# Mutating a nanobody against an AlpA family phage regulatory protein

The target is an AlpA family phage regulatory protein from Comamonadaceae.

Target sequence: METEIKPVWIRGAQLRKRWGGMAASTFYDRLKKGAIPKPEYPFGPHTPHWSMAAVVAHEEAARVSV

Starting nanobody, numbered sequentially along the chain: EVQLVESGGGLVQAGDSLRLSCTASGRSVDTYPMAWFRQAPGKEREFVSVIAKALDFTDYADSVRGRFSISADSAKNTVYLQMNSLKPEDTAVYYCAVEDPDSDLPLDSPGHYDHWGQGTQVTVSS

Structure prediction before any mutation:
Amino acid sequence: METEIKPVWIRGAQLRKRWGGMAASTFYDRLKKGAIPKPEYPFGPHTPHWSMAAVVAHEEAARVSV
Amino acid sequence: EVQLVESGGGLVQAGDSLRLSCTASGRSVDTYPMAWFRQAPGKEREFVSVIAKALDFTDYADSVRGRFSISADSAKNTVYLQMNSLKPEDTAVYYCAVEDPDSDLPLDSPGHYDHWGQGTQVTVSS
């Protein structure tokens, strides 16, 4: 697994773009149901961030379920 | 279209309670973060409280913590702000707002929100 300099954290709008422009309503509905990794708050309670490690793990789980 | 309608403001005495309502259309209060802001004459709009049910998150400005409570009624698509132990410094126009989901600004930033109600006046006399 090649390592490159990239963000450790991703914001919600950026994550939706990463996932093909996922609609906000779909994103929040999946989050509410636990179908998307929960955000963390490393830089304060008002800026939810998603761990790239959790995002990548989630993506890998979806890929291998085929 | 997204519309927000506030109600419940009024003139009260210090120590009294009021409950503000914000009824939304076009976006679900269960899905999108919703917030209350307030603006006193000559001051900038300031954060009061946020409810983000999809994030399992609520928070309050330090100035209102312990006195105000935010909640939502999914059936009515309405967010409430219960304001207890009101003080003269709580006098302001109170606005509800709904998140711009394309914004990465903080939840307590007015710029994070793209639709606003017209506001409801709360006046607390000493």
């Amino acid at each position: 697994m090649e390592t490159e300099i990239k963000p450790v954290w991703i914001r919600g709008a950026q994550l939706r773009k990463r996932w093909g422009g996922m609609a906000a309503s779909t994103f929040y509905d999946r989050l509410k149901k636990g179908a998307i990794p929960k955000p963390e708050y490393p830089f304060g309670p008002h800026t939810p961030h998603w761990s790239m490690a959790a995002v990548v793990a989630h993506e890998e789980a979806a890929r291998v379920s085929v | 279209e997204v519309q927000l309608v506030e109600s419940g403001g009024g003139l009260v005495q210090a120590g009294d309670s009021l409950r503000l309502s914000c009824t939304a259309s076009g976006r679900s209060v269960d899905t999108y973060p919703m917030a209350w802001f307030r603006q006193a004459p000559g001051k900038e709009r300031e954060f009061v409280s946020v409810i983000a049910k999809a994030l399992d998150f609520t928070d309050y400005a330090d100035s209102v913590r312990g006195r105000f409570s935010i909640s939502a009624d999914s059936a009515k698509n309405t967010v409430y702000l219960q304001m207890n132990s009101l003080k003269p410094e709580d006098t302001a126009v109170y606005y509800c707002a709904v998140e711009d989901p394309d914004s990465d600004l903080p939840l307590d930033s007015p710029g994070h929100y793209d639709h606003w109600g017209q506001g409801t006046q709360v006046t607390v006399s000493s």

Every structure here, and every gain, loss or tie in binding, is computed rather than measured.

## 1. D30I/F57R

The starting design is our first reference. Its D30, in CDR1, only grazes target K32, while F57, in CDR2, rests against target P45 and H46. After D30I/F57R, the modelled interface is plausibly more stable, and this variant becomes the reference.

I30 remains peripheral, R57 lies against target Y41, and binder L55 trades target P39 for P48. Arginine pairs well with aromatic rings, which may help, but the two mutations cannot be credited separately.

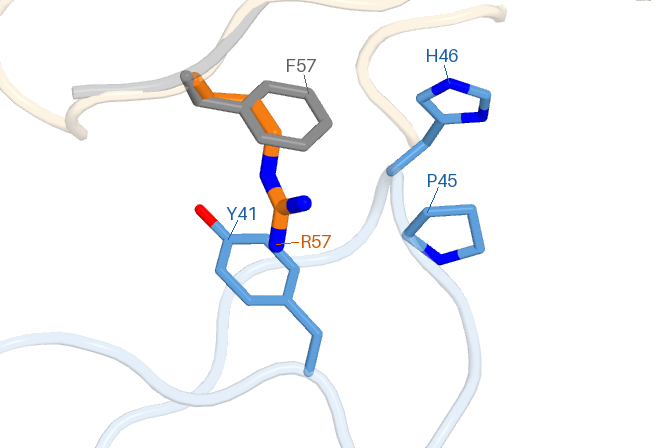
F57R near target Y41, P45 and H46, with the old side chain gray, the new one orange and target residues blue. Only one of the repeated predictions is pictured each time, with dashes for its possible hydrogen bonds; a bond that most other predictions lack is treated as absent in the text.

## 2. D108N

D108, in CDR3, packs against target H46 and hydrogen-bonds to it. If you make D108N, predicted binding stays about level, so the reference keeps D108.

Asparagine preserves both interactions. It is a neutral side chain of similar shape, suggesting that hydrogen bonding matters more here than negative charge.

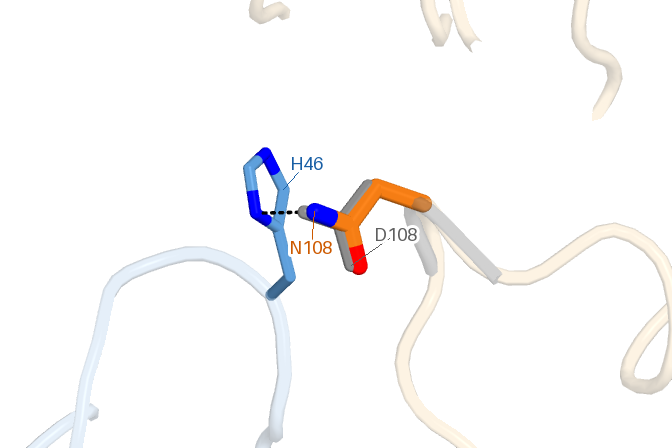
D108N beside target H46.

## 3. D102K/L107K

In CDR3, D102 forms a salt bridge with target R16. L107 touches target H46 and P48 and makes a backbone-to-backbone hydrogen bond with H46. Compared with the reference, D102K/L107K is predicted to reduce affinity sharply, and it is dropped.

No reliable bound arrangement emerges. One lysine would face a positive arginine and the other would put charge on a packing surface; either could be responsible.

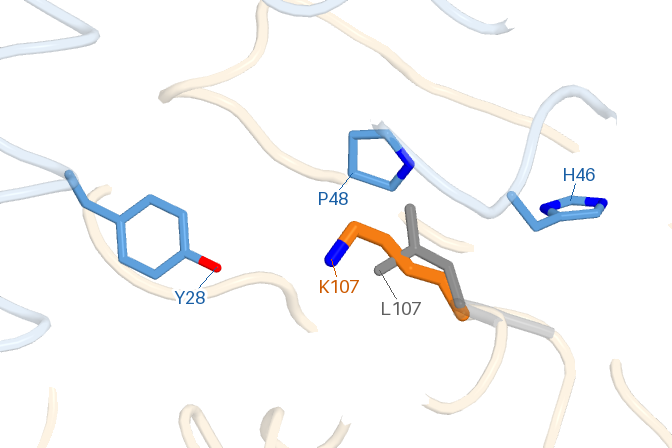
L107K with target Y28, H46 and P48.

## 4. L107W

This mutation changes only L107, the leucine against target H46 and P48. The L107W variant is predicted to bind better than the reference and replaces it.

Tryptophan retains leucine's contacts, including the backbone bond, and also reaches target Y41. Its broad ring probably covers this loop surface more fully. Neighbours adjust too: framework F47 meets target H46, R57 hydrogen-bonds to the backbone of target P45, and L55 regains target P39 while leaving Y28, P48 and W50.

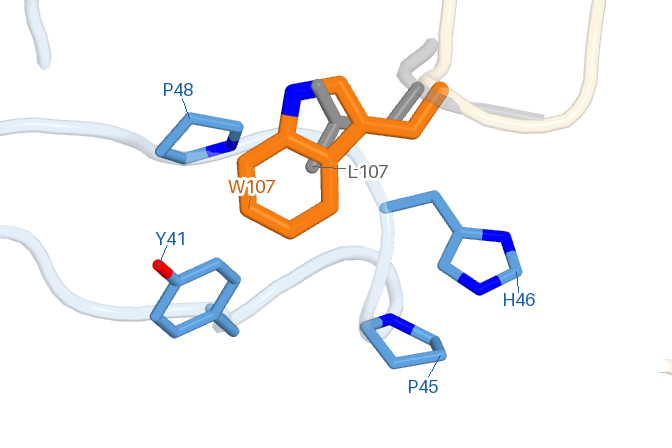
L107W among target Y41, P45, H46 and P48.

## 5. E99F

E99, in CDR3, lies against target Y28 and hydrogen-bonds to it. After E99F, the modelled interface is plausibly far less stable, so E99 stays.

Phenylalanine finds no lasting contact with the target. Binder Y32 also loses target Y28, and P106 loses target T47. An aromatic ring might seem a natural partner for tyrosine, but this one cannot replace the hydrogen bond and may disturb the surrounding loops.

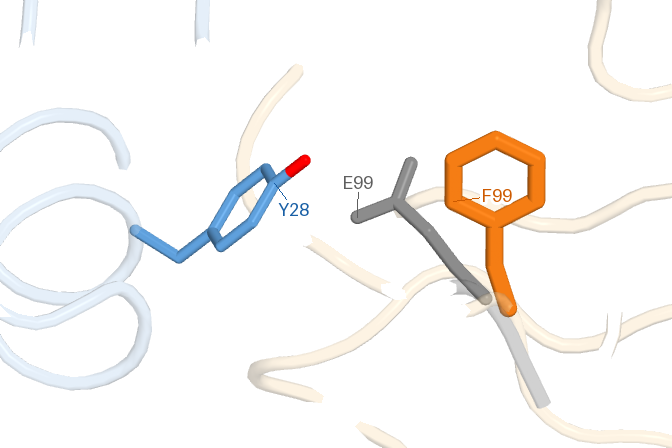
E99F near target Y28.

## 6. R57M/W107L

R57 and W107 both touch target Y41. R57 also bonds to the target's P45 backbone, while W107 covers target H46 and P48. If you make R57M/W107L, predicted binding goes down, and the reference stands.

Methionine only brushes target Y41 and P45, and leucine falls short of Y41. Gains elsewhere, from I30 to target K32 and from L55 to target Y28 and W50, evidently do not compensate. Variant 4 already favors tryptophan over leucine, so methionine's own cost is uncertain.

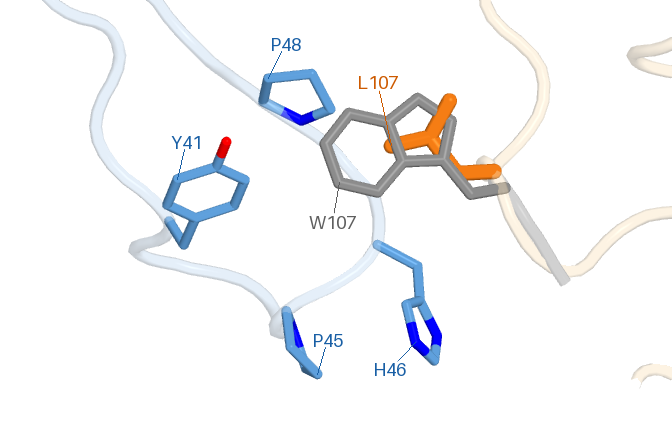
W107L with target Y41, P45, H46 and P48.

## 7. D59Y

D59, in CDR2, hydrogen-bonds to target H46 and packs against it. Relative to the reference, D59Y is predicted to weaken affinity greatly and is not kept.

Tyrosine touches target P45 and H46 without making that hydrogen bond. The bonds from R57 to the target's P45 backbone and from D108 to target H46 also disappear. The bulky ring probably disrupts a polar network that the short aspartate fits.

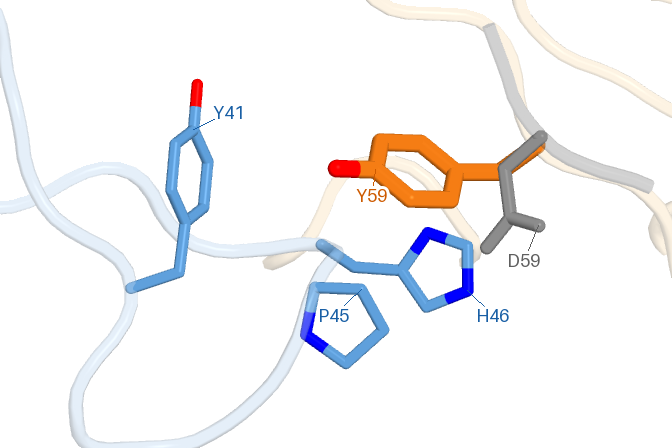
D59Y beside target Y41, P45 and H46.

## 8. A54D/R57F

A54, in CDR2, sits against target Y28 and K32, and R57 engages target Y41 and P45. The A54D/R57F variant is predicted to be a much worse binder than the reference and is set aside.

The model cannot place it on the target with confidence. The starting design accommodates F57, which casts suspicion on a carboxylate pressed against target Y28, but this pair does not isolate it.

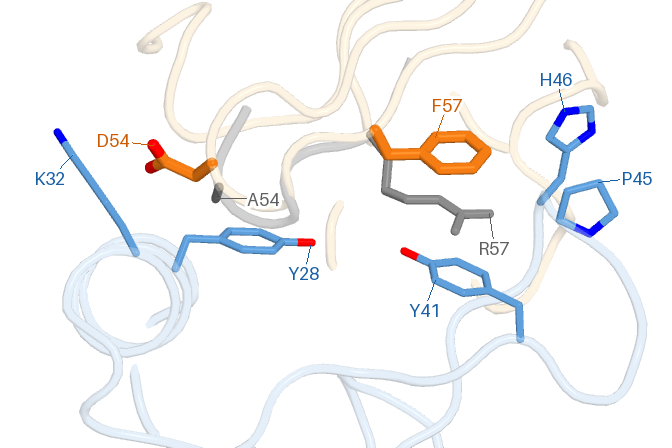
A54D/R57F with target Y28, K32, Y41, P45 and H46.

## 9. R57Y/P106V

R57, the partner of target Y41 and P45, now changes together with P106, which rests on target H46 and T47 from CDR3. After R57Y/P106V, the modelled interface is plausibly much less stable, and neither mutation is kept.

Y57 touches target Y41 and H46 and bonds to the backbone of H46 instead of P45. V106 retains only target T47. Losing proline may loosen CDR3, although the tyrosine could contribute too.

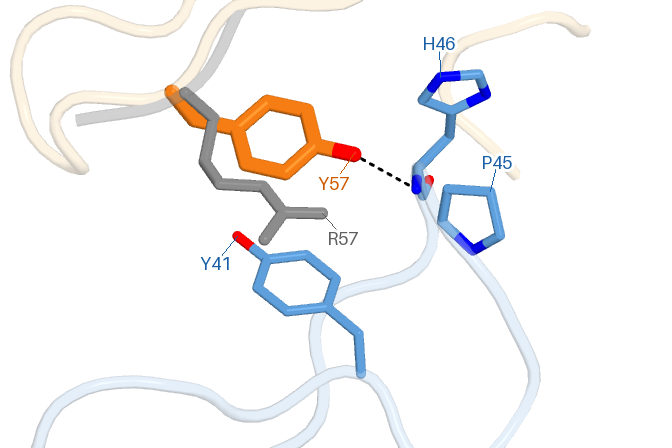
R57Y near target Y41, P45 and H46.

## 10. W107V/D108Q

W107 spans target Y41, H46 and P48, and its neighbour D108 hydrogen-bonds to target H46. If you make W107V/D108Q, predicted binding falls steeply, so the reference is unchanged.

There is no dependable model of the bound state. Valine offers far less surface than tryptophan, and glutamine carries its polar group farther out than aspartate. Together they may undermine the grip on target H46.

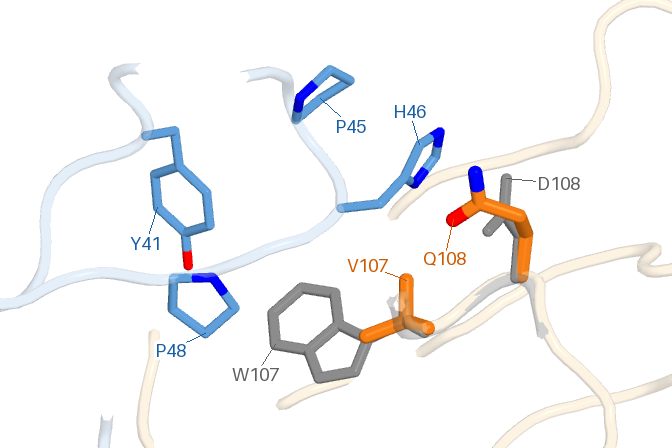
W107V/D108Q with target Y41, P45, H46 and P48.

## 11. L55I

Binder L55, in CDR2, makes hydrophobic contact with target L31 and P39. Compared with the reference, L55I is predicted to reduce affinity, so leucine stays.

Isoleucine touches the same residues, and the contacts alone do not explain the loss. Branching closer to the backbone may give a poorer fit.

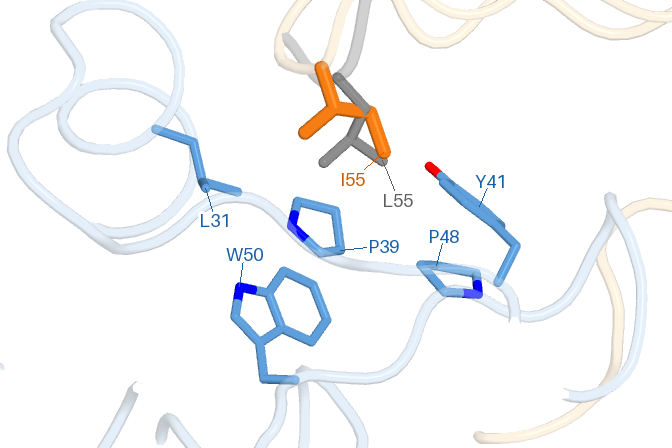
L55I among target L31, P39, Y41, P48 and W50.

## 12. I30M

I30 lies at the edge of the interface, just skimming target K32. The I30M variant is predicted to bind about as well as the reference, which retains I30.

Methionine makes the same marginal contact. With so little of either side chain engaged, the choice between them probably matters little.

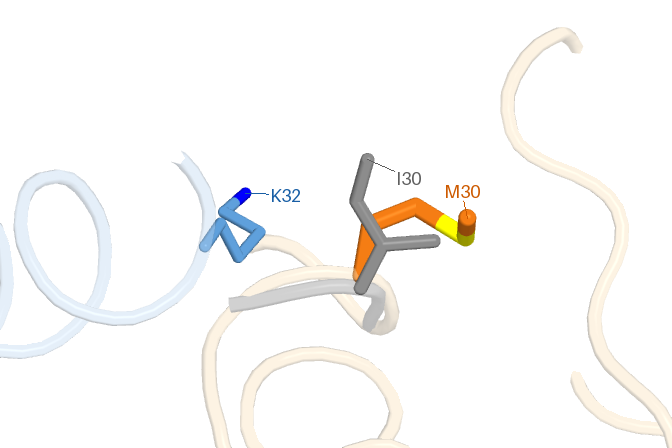
I30M near target K32.

## 13. R57Y

Here R57, which packs against target Y41 and bonds to the target's P45 backbone, changes alone. After R57Y, the modelled interface is plausibly less stable, and arginine remains.

Tyrosine keeps both interactions and adds packing against P45. However, binder T31 loses a hydrogen bond to target K32, A54 leaves that lysine, and D104 stops packing against target R11. The stiffer side chain may shift the whole binder. The loss is milder than in variant 9, suggesting that P106V adds a cost there.

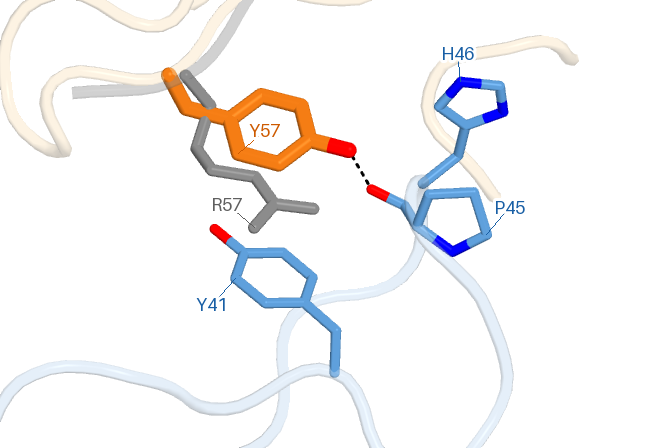
R57Y beside target Y41, P45 and H46.

## 14. A54Q

A54 places only a methyl group against target Y28 and K32. If you make A54Q, predicted binding goes down, and the mutation is discarded.

Glutamine touches the same residues, but binder T31 loses its bond to target K32 and E99 no longer packs against target Y28. The larger side chain probably crowds this close approach to the target helix.

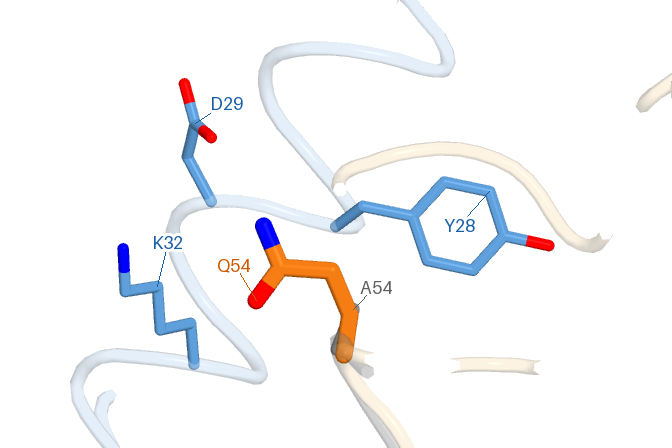
A54Q with target Y28, D29 and K32.

## 15. P106L

P106 rests on target H46 and T47, just ahead of W107 in CDR3. Relative to the reference, P106L is predicted to lower affinity, so proline is retained.

Leucine keeps both partners, leaving the result unexplained by contacts. Proline restricts the backbone and may hold the loop in a suitable shape, an interpretation that also fits variant 9.

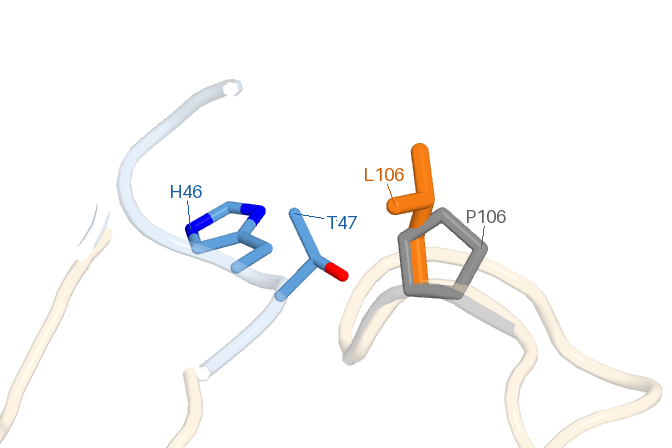
P106L beside target H46 and T47.

## 16. P101E

P101, also in CDR3, touches target A24 and hydrogen-bonds through its backbone to target R16. The P101E variant is predicted to be a worse binder than the reference and is not carried forward.

Glutamate preserves these contacts, and D104 even gains packing and a hydrogen bond at target A13. No new salt bridge forms with R16, however. The contacts show no clear defect, so lost loop rigidity is again a possible cause.

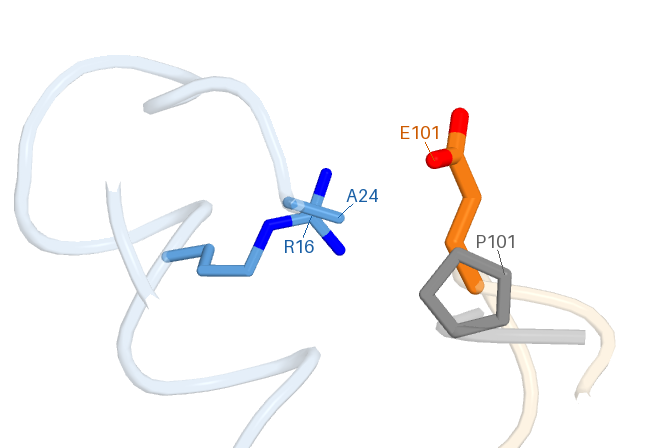
P101E near target R16 and A24.

## 17. T31L

Binder T31, in CDR1, packs against target Y28 and hydrogen-bonds to target K32. After T31L, the modelled interface is plausibly more stable, and this variant becomes the reference.

Leucine keeps target Y28 and extends to target D29. It gives up the hydrogen bond, and A54 also loses contact with K32. Broader packing along the helix seems to outweigh a bond to a flexible lysine, for which water can readily compete.

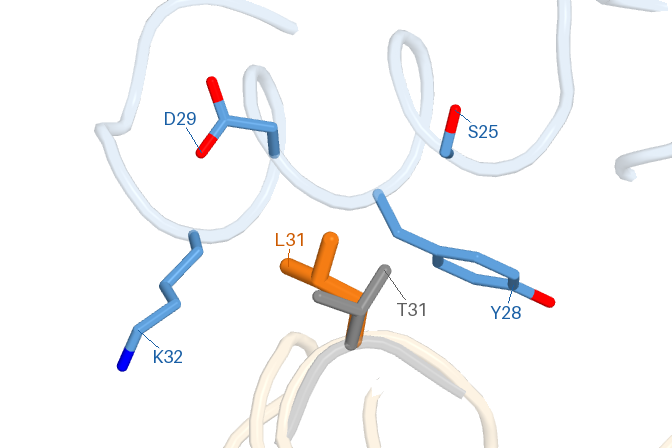
Binder T31L with target S25, Y28, D29 and K32.

## 18. W107T

W107 covers target Y41, H46 and P48 and pairs with the H46 backbone. If you make W107T, predicted binding declines, so tryptophan stays.

Threonine keeps the backbone bond and adds another hydrogen bond to target H46, while R57 gains one to target Y41. Yet position 107 no longer packs against Y41 or P48, and D108 loses its bond to H46. The new polar contacts apparently cannot replace the large ring's coverage.

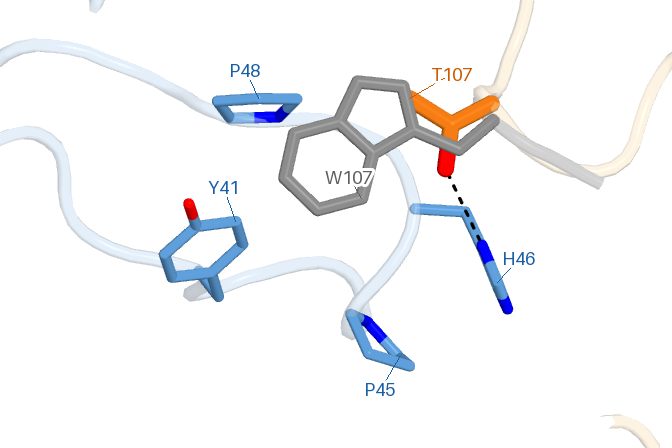
W107T among target Y41, P45, H46 and P48.

## 19. A54L/R57K

In the current reference, A54 touches target Y28, and R57 engages target Y41 and the P45 backbone. Compared with that reference, A54L/R57K is predicted to reduce affinity severely and is dropped.

L54 reaches target Y28, L31 and K32, but CDR1 pays: binder L31, Y32 and P33 lose target D29, S25 and Y28, respectively. K57 keeps target Y41 without the backbone bond. Crowding at position 54 would agree with variant 14, though lysine may share the blame.

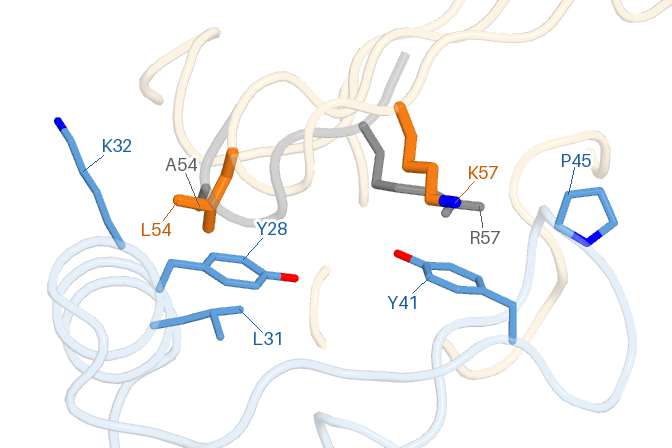
A54L/R57K with target Y28, L31, K32, Y41 and P45.

## What this target wants from a binder

The best design overall is variant 17, which carries D30I/T31L/F57R/L107W and is predicted to bind far better than the start.

Final sequence: EVQLVESGGGLVQAGDSLRLSCTASGRSVILYPMAWFRQAPGKEREFVSVIAKALDRTDYADSVRGRFSISADSAKNTVYLQMNSLKPEDTAVYYCAVEDPDSDLPWDSPGHYDHWGQGTQVTVSS

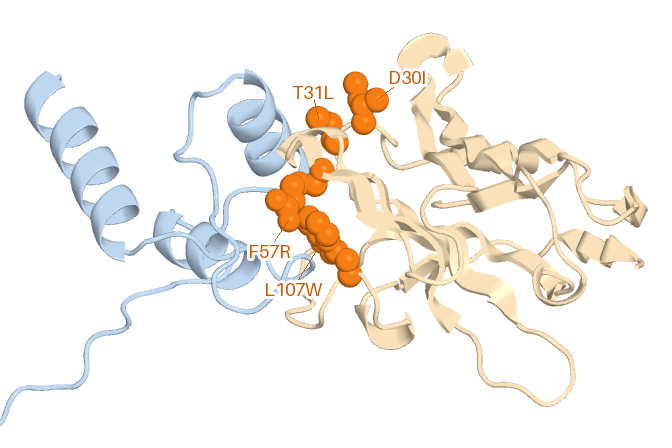
The final complex, with the target pale blue, the binder pale orange and side chains that differ from the start as orange spheres.

At the target loop spanning Y41 to P48, the predictions favor broad packing combined with well-placed polar groups. That means tryptophan at binder position 107, arginine at 57, aspartate at 59, and aspartate or asparagine at 108. Target H46 is the hub of these interactions.

Around target Y28, they favor leucine at binder position 31, a small alanine at 54 and a hydrogen-bonding glutamate at 99, with binder Y32 and P33 completing the packing. Leucine at 55 suits target L31 and P39, while peripheral position 30 accepts isoleucine or methionine. Prolines are preferred at 101 and 106. D102 and D104 engage target R16 and R11, although neither is tested alone.

The predictions argue against aromatic rings in place of D59 or E99, a smaller side chain at 107, added bulk at 54 and, less certainly, positive charge facing target R16. They also caution against judging a mutation by its own contacts, since a side chain can gain partners while its neighbours lose theirs.